User: The target is a Stress responsive A/B Barrel Domain protein from Planctomycetia, possibly just one domain of it.

Target sequence: MKNRSRQITIAAALFAAFVVAIQYSDRPHAEEKESGSMIVHDVYFTLKDDSAQEQQRLVDACKKYLQDHPGVVFFAAGLRVPDFKREVNDQNFHVGLHVIFDSRKAHDDYQVAPKHLQFIEECKGNWDKVRVFDTVAEK

Starting minibinder, 74 residues: QRLSAADRILRLARRDPDLRRLIAEAARDGIDVVLLLAQAKDPKNRERLKRFARKYRGSASPEARAVFEEFLRE

Predicted complex (target, then binder):
């Protein structure tokens, strides 16, 4: 009976492997519903140095690093429209970034992609606030 | 100018696919490491990033582990 801690560890490992195997075998059914759903990834940046040059530099970096990723089906980056001032127009950002992924997997792969990490390393020093809105688009 | 340990982790992740796999695994477990690396000046985010480093240092490459250990000493 001195193997109780090893028995618990072995059982936990076997259970985890079993749960993973079950999830893989069910992926076609769950992914069938998820594969009909896109992820809309909307990002709004406020900059510390908000000069026109720095705003455009961020837009250019978004285009350089972020648009050519697997599963991106829509990409746009640009400045806030300066004269759209309805009460519902949020004025508290400088740059908008809009990416639509054809799947959750495409979004998750993008998050860790080397070019996305390079974008963050190069640009994050001037970010004041970053707001992210991720939406499951219904079809 | 000296890079923070969080910036060293980010730079290493660009060229270390095993570290990127650990970051992706952590995200599936509810730890958004990419966000934490982007906003590591926030003390709450630094503490959460230290939890990632502690949890995954045993699985990391020798180079990544060295950076994690340096970060954990801060």
């Amino acid at each position: 009976m001195k193997n109780r801690s090893r028995q618990i560890t072995i059982a936990a490992a076997l259970f985890a492997a079993f749960v993973v195997a079950i999830q893989y075998s069910d992926r076609p059914h769950a992914e069938e519903k998820e594969s009909g759903s896109m992820i809309v990834h909307d990002v709004y940046f406020t900059l510390k140095d908000d000069s026109a040059q720095e705003q455009q530099r961020l837009v250019d970096a978004c285009k350089k690093y972020l648009q050519d990723h697997p599963g991106v089906v829509f990409f746009a980056a640009g400045l806030r429209v300066p004269d759209f001032k309805r009460e519902v127009n949020d004025q508290n950002f400088h740059v908008g970034l809009h990416v639509i992924f054809d799947s959750r997997k495409a979004h998750d792969d993008y998050q860790v992609a080397p070019k996305h990490l390079q974008f963050i390393e190069e640009c994050k020093g001037n970010w004041d606030k970053v707001r992210v809105f991720d939406t499951v688009a219904e079809k | 100018q000296r890079l923070s340990a969080a910036d060293r982790i980010l730079r290493l992740a660009r060229r270390d696919p095993d570290l990127r796999r650990l970051i992706a695994e952590a995200a599936r477990d509810g730890i958004d490491v990419v966000l934490l690396l982007a906003q590591a000046k926030d003390p709450k985010n630094r503490e959460r990033l230290k939890r990632f480093a502690r949890k995954y240092r045993g699985s990391a490459s020798p180079e990544a582990r060295a950076v994690f250990e340096e970060f954990l000493r801060e």

Where does the binder sit?

Expert: On a mostly helical patch running from target V112, P114 and L117 to the charged E121 and K124. On binder helix 1, L10 and R14 lie against target L117 and its neighbours, R11 and R14 form salt bridges with target E121, and D7 pairs with target K124. Binder R20 and I23 on helix 2 and V34 on helix 3 meet the nonpolar end. However plausible, all structures and binding effects here are computed, not measured.

User: How does binding shift, if at all, with A13→K in the binder?

Expert: It is predicted to shift sharply downward. A13, on helix 1, only grazes target L117, and with lysine there is no reliable placement for the binder. A long, charged side chain may not fit so near this nonpolar surface. The starting design remains the baseline, the best so far.

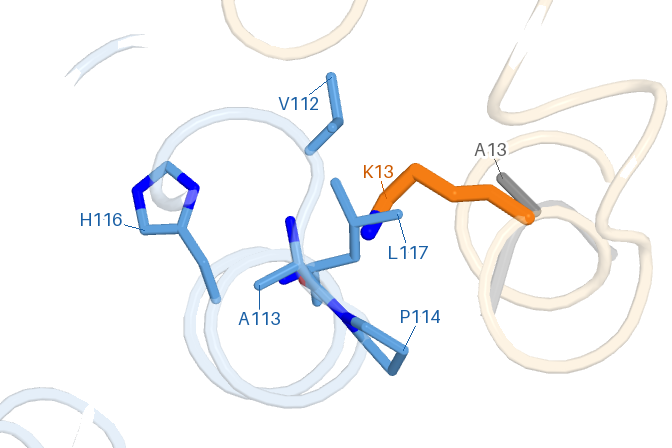
Binder A13→K, with the old side chain gray, the new one orange, and target residues including P114, H116 and L117 blue. Only one of the repeated predictions is pictured each time, with dashes for its possible hydrogen bonds; some don't hold up in repeat predictions, and the text doesn't count them.

User: What do R14→M and D18→N together do to the strength of the complex?

Expert: They strengthen it in the prediction. R14 lies against target L117 and Q118 and pairs with E121; methionine gives up the salt bridge but rests against all three. Binder position 18, on helix 2, has no lasting contact before or after. Nonpolar packing at 14 may help, though neither replacement is isolated. Both enter the baseline.

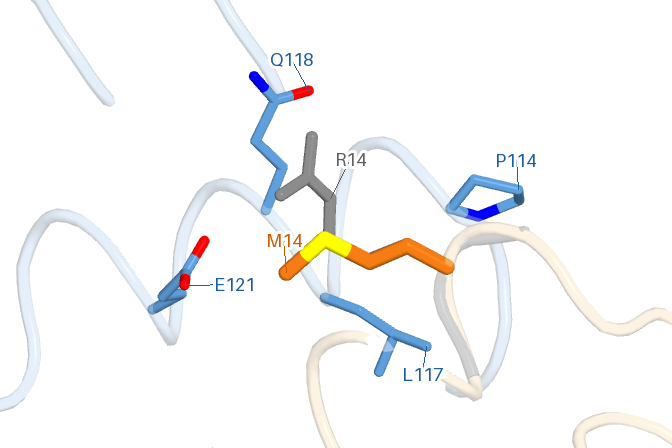
Binder R14→M beside target L117, Q118 and E121.

User: Is R20→F expected to enhance or reduce affinity?

Expert: It is expected to reduce it greatly. The helix 2 arginine stretches across target V112, P114 and L117, whereas the variant has no convincing bound arrangement. Although that surface is nonpolar, a rigid ring perhaps cannot follow it as a flexible chain does. R20 stays.

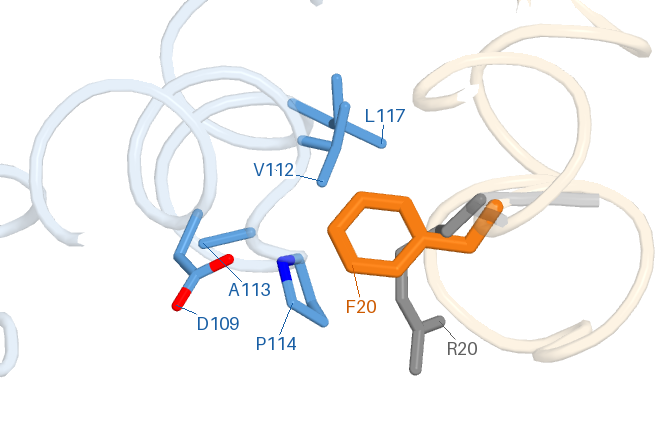
Binder R20→F beside target V112, P114 and L117.

User: How does the V34→Y variant stack up against the baseline?

Expert: Far behind on predicted binding. V34, on helix 3, rests against target L117, and with tyrosine the binder's position becomes uncertain. The ring is probably too large for the space, so valine is kept.

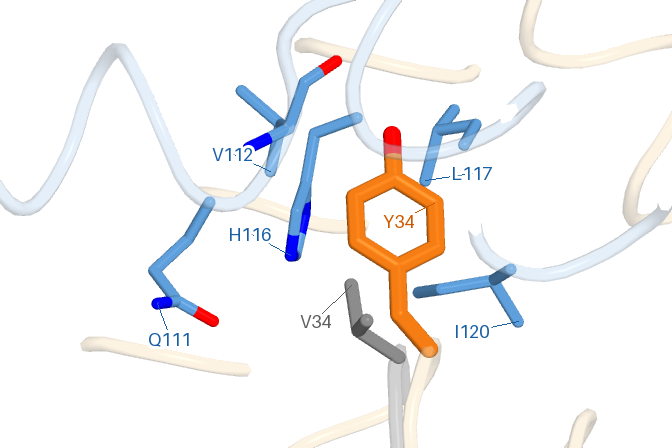
Binder V34→Y with target H116, L117 and I120.

User: Does R48→V weaken or strengthen binding?

Expert: It weakens predicted binding severely and is dropped. Neither residue at this helix 4 position keeps in touch with the target, so the contacts do not explain the loss. Valine's poor fit to helices is one possible cause.

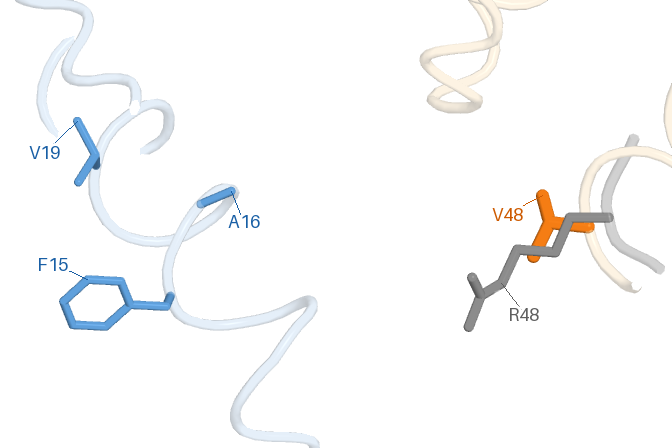
Binder R48→V with target F15, A16 and V19.

User: Which way, if any, does binding move with R20→E?

Expert: Steeply downward, as modelled. Arginine's spread over target V112, P114 and L117 gives way to a complex that cannot be placed with confidence. Glutamate is shorter and may bring its negative charge too near that nonpolar patch. The baseline stands.

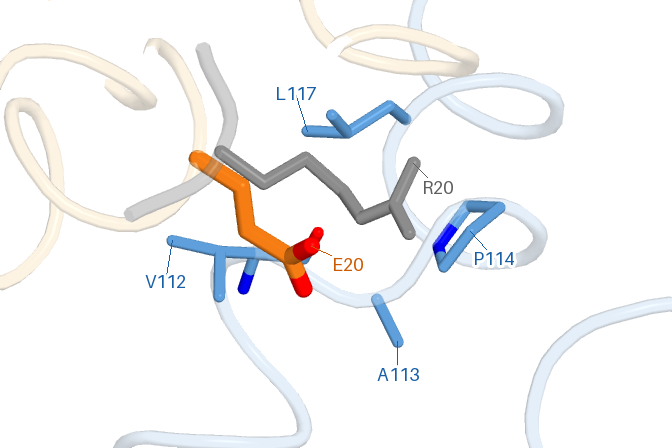
Binder R20→E beside target V112, P114 and L117.

User: What does L10→Q do to the complex?

Expert: It is predicted to weaken it greatly. In the baseline, L10 on helix 1 nestles against target L117, E121 and K124; the variant finds no dependable docking. Glutamate and lysine have hydrocarbon stems, which, together with target L117, probably suit leucine better than a polar amide. L10 stays.

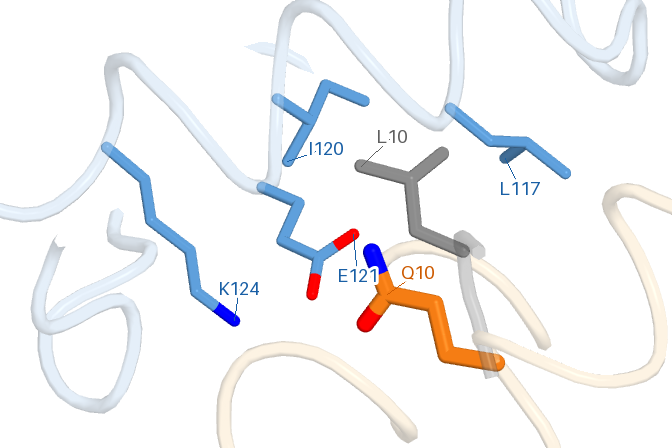
Binder L10→Q among target L117, I120, E121 and K124.

User: Should L10→F raise or lower affinity?

Expert: It is expected to lower it by a wide margin, so leucine stays again. Its fit against target L117, E121 and K124 is replaced by no trustworthy arrangement. Being nonpolar is apparently not enough here, and size or shape also seems to matter.

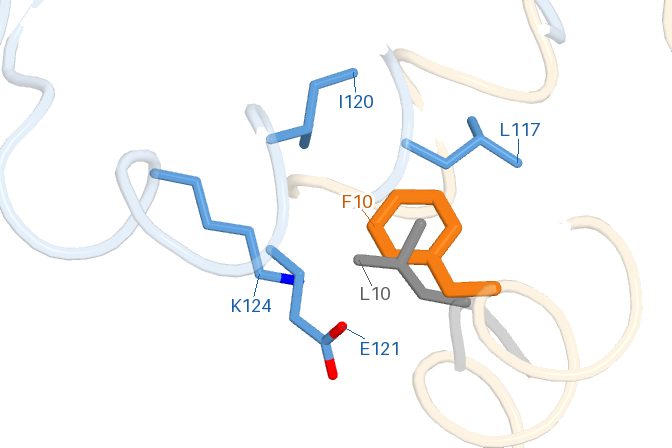
Binder L10→F among target L117, I120, E121 and K124.

User: How does V34→F compare with the baseline?

Expert: It falls far behind in computed binding and is set aside. Valine sits against target L117, while phenylalanine leaves the docking unresolved. Since tyrosine behaves alike, the likely problem is the ring's bulk rather than tyrosine's hydroxyl.

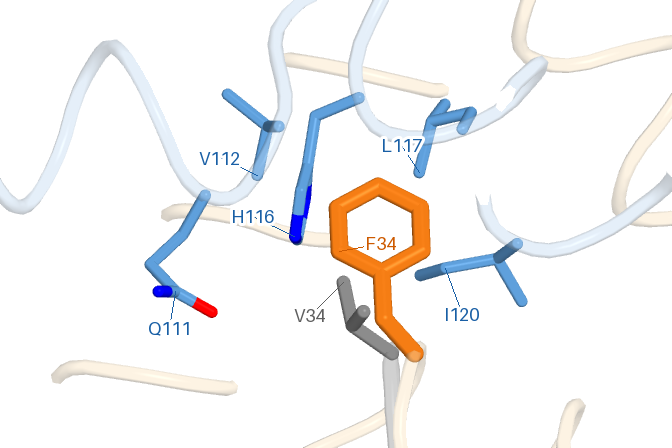
Binder V34→F with target H116, L117 and I120.

User: Does D7→E loosen or tighten binding?

Expert: It loosens predicted binding, so D7 is retained. Both acids reach from helix 1 to form a salt bridge with target K124, so the contacts offer no explanation. Glutamate's longer, more flexible chain might cost more to hold in place.

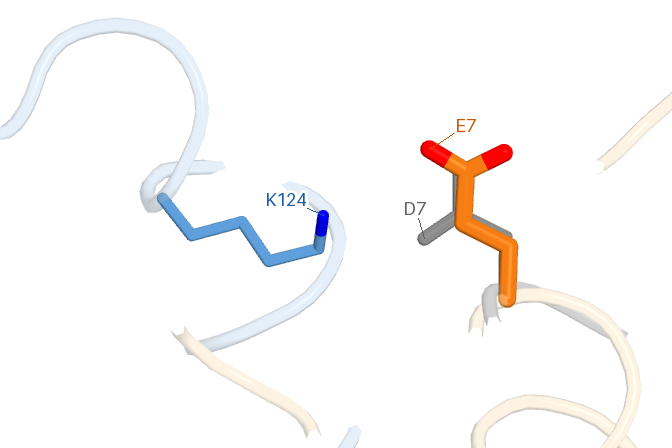
Binder D7→E beside target K124.

User: Does binding shift with R20→Q plus R48→N?

Expert: It shifts downward in the prediction, and neither is kept. Glutamine at 20 still meets target V112 but loses P114 and L117, while binder position 48 remains without a stable contact. The shorter reach at 20 is a plausible cause, but the replacement at 48 could contribute.

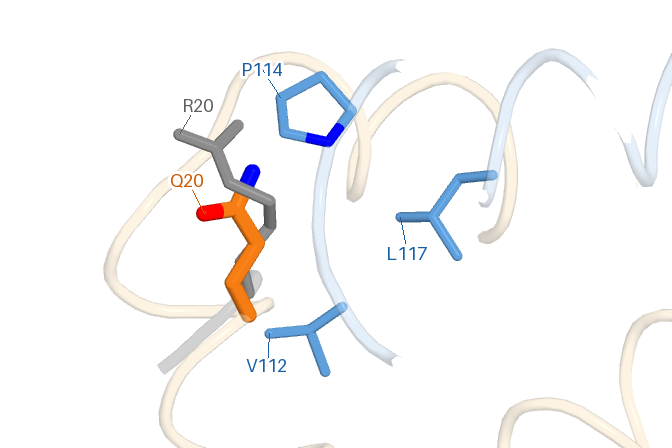
Binder R20→Q beside target V112, P114 and L117.

User: What effect does K44→R have on the strength of the complex?

Expert: Nothing notable is predicted. This helix 4 position does not consistently engage the target with either residue, and the positive charge is preserved, which probably makes the swap a mild one. The baseline keeps K44.

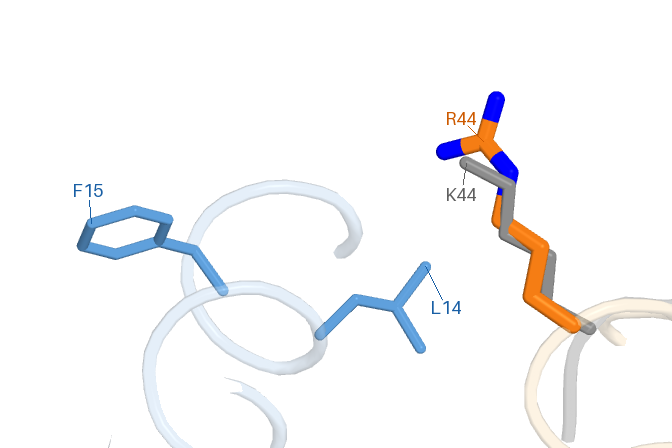
Binder K44→R with target L14 and F15.

User: Is L10→F combined with M14→I expected to be affinity-enhancing or affinity-reducing?

Expert: Expected to be strongly reducing, so the baseline is unchanged. L10 and M14 together cover target L117, Q118, E121 and K124 from helix 1, and the variant cannot be reliably positioned. L10→F alone gives a large loss and could account for this one, leaving the effect of isoleucine unknown.

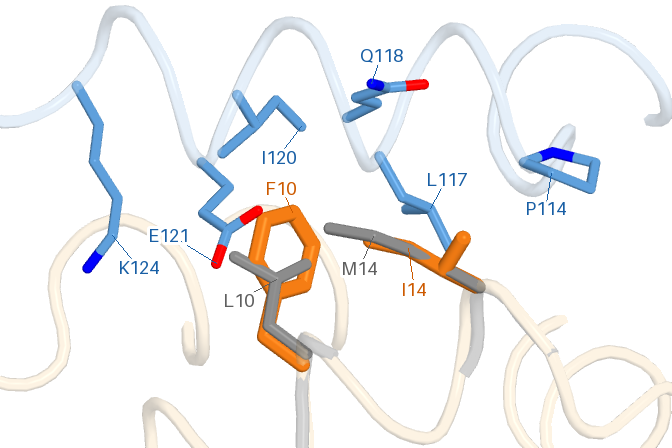
Binder L10→F and M14→I with target L117, Q118, E121 and K124.

User: Where does A27→M stand against the baseline?

Expert: Ahead of it on predicted binding, and it becomes the new baseline. Alanine, on helix 2, has no persistent contact, whereas methionine brushes target Q111 and V112. The binder also settles differently, so the gain may come from that adjustment as well as the longer reach.

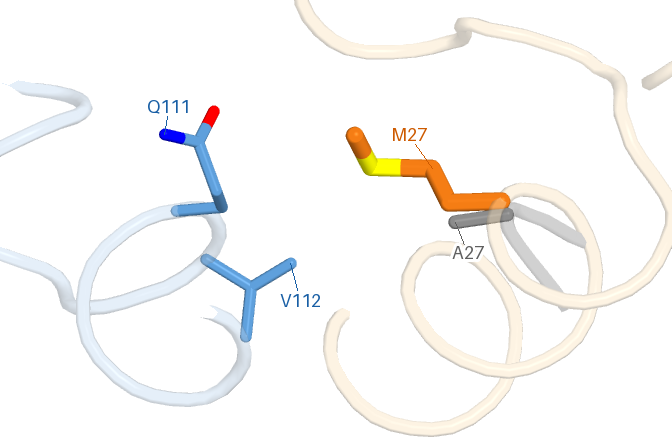
Binder A27→M beside target Q111 and V112.

User: Does A38→D strengthen or weaken binding?

Expert: It weakens modelled binding drastically. A38, on helix 3, lightly touches target I120, K124 and W127, and with aspartate no clear binding position emerges. Despite the nearby lysine, crowding a charge against isoleucine and tryptophan is probably costly. Alanine stays.

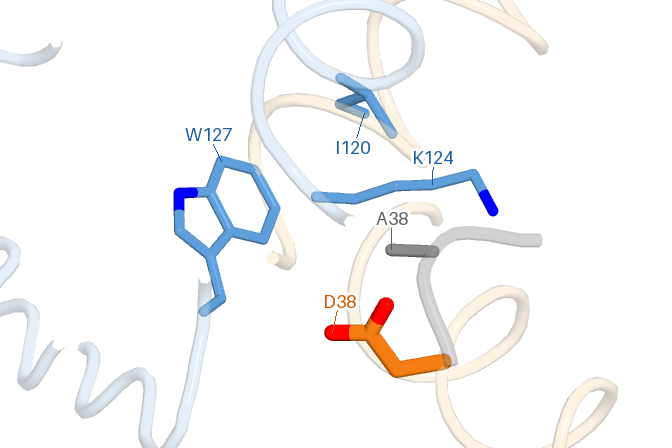
Binder A38→D with target I120, K124 and W127.

User: How does binding change, if at all, with L10→I?

Expert: It hardly moves in the prediction. Leucine at this stage lies against target L117 and E121. Isoleucine keeps both and adds target K124, but binder M14 loses its contact with target E121. The gain and loss may cancel, and the baseline retains L10.

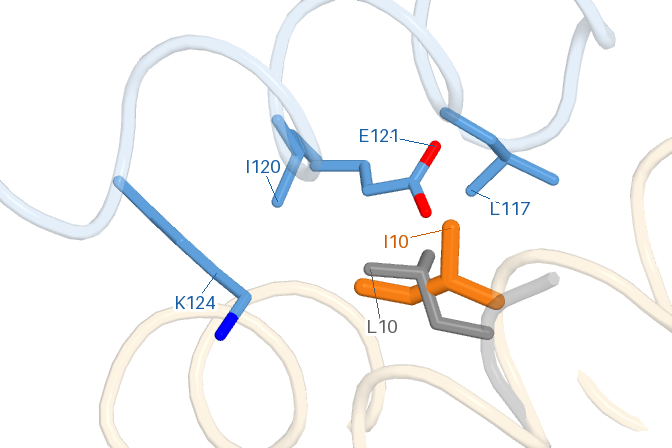
Binder L10→I among target L117, I120, E121 and K124.

User: What does M14→I alone do to the strength of the complex?

Expert: It is computed to strengthen it, and joins the baseline. Both side chains meet target L117, Q118 and E121, so the contacts alone do not say why; the stiffer, branched isoleucine may fit more snugly. This also points to L10→F as the trouble in the earlier pair, although that variant lacks M27.

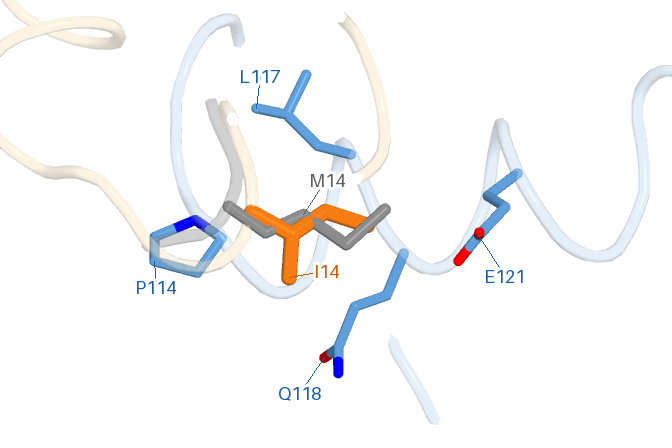
Binder M14→I beside target L117, Q118 and E121.

User: Is R11→E likely to enhance or reduce affinity?

Expert: It is expected to do neither. The helix 1 arginine forms a salt bridge with target E121, while glutamate only skims that residue and the binder repositions. The bridge may contribute little, or the movement may compensate for its loss. R11 stays.

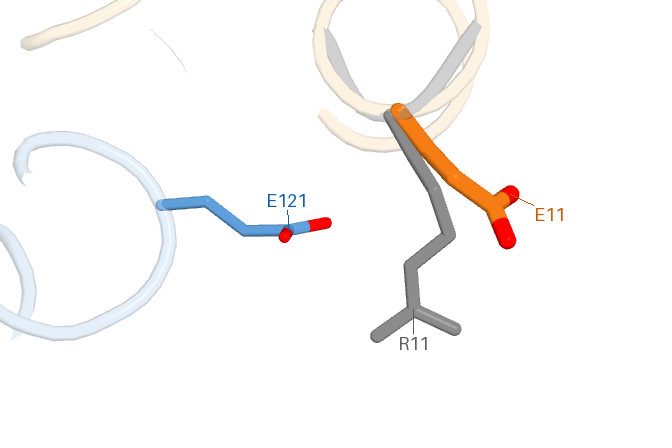
Binder R11→E beside target E121.

User: Which design is best overall?

Expert: The one carrying R14→I, D18→N and A27→M relative to the start. Its predicted binding is far better than the starting design's, and its interface is modelled with confidence.

Final sequence: QRLSAADRILRLAIRDPNLRRLIAEAMRDGIDVVLLLAQAKDPKNRERLKRFARKYRGSASPEARAVFEEFLRE

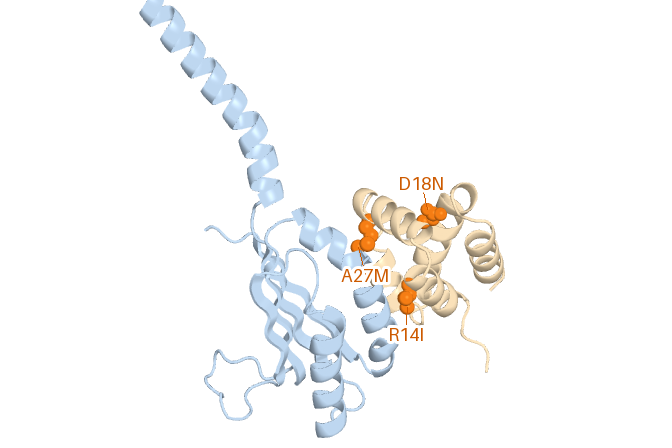
The whole final complex, with the target pale blue, the binder pale orange, and the side chains that differ from the start as orange spheres.

User: What does this target want from a binder?

Expert: The predictions favor nonpolar, non-aromatic packing around target L117. That means leucine or isoleucine at binder position 10, where the final leucine also meets target I120, E121 and K124, and isoleucine ahead of methionine at 14. They favor arginine at binder 20, across target P114 and L117, and a compact valine at 34. Binder A24 rests on target V112, and methionine is preferred to alanine at nearby 27. For the salt bridge to target K124, aspartate at binder 7 does better than glutamate, while the bridge from binder R11 appears dispensable.

In the binder, the predictions argue against aromatic rings at 10, 20 and 34, glutamine at 10, glutamate at 20, lysine in place of A13 and aspartate in place of A38. They also disfavor valine at 48, so even a position with no lasting target contact is not necessarily free to change.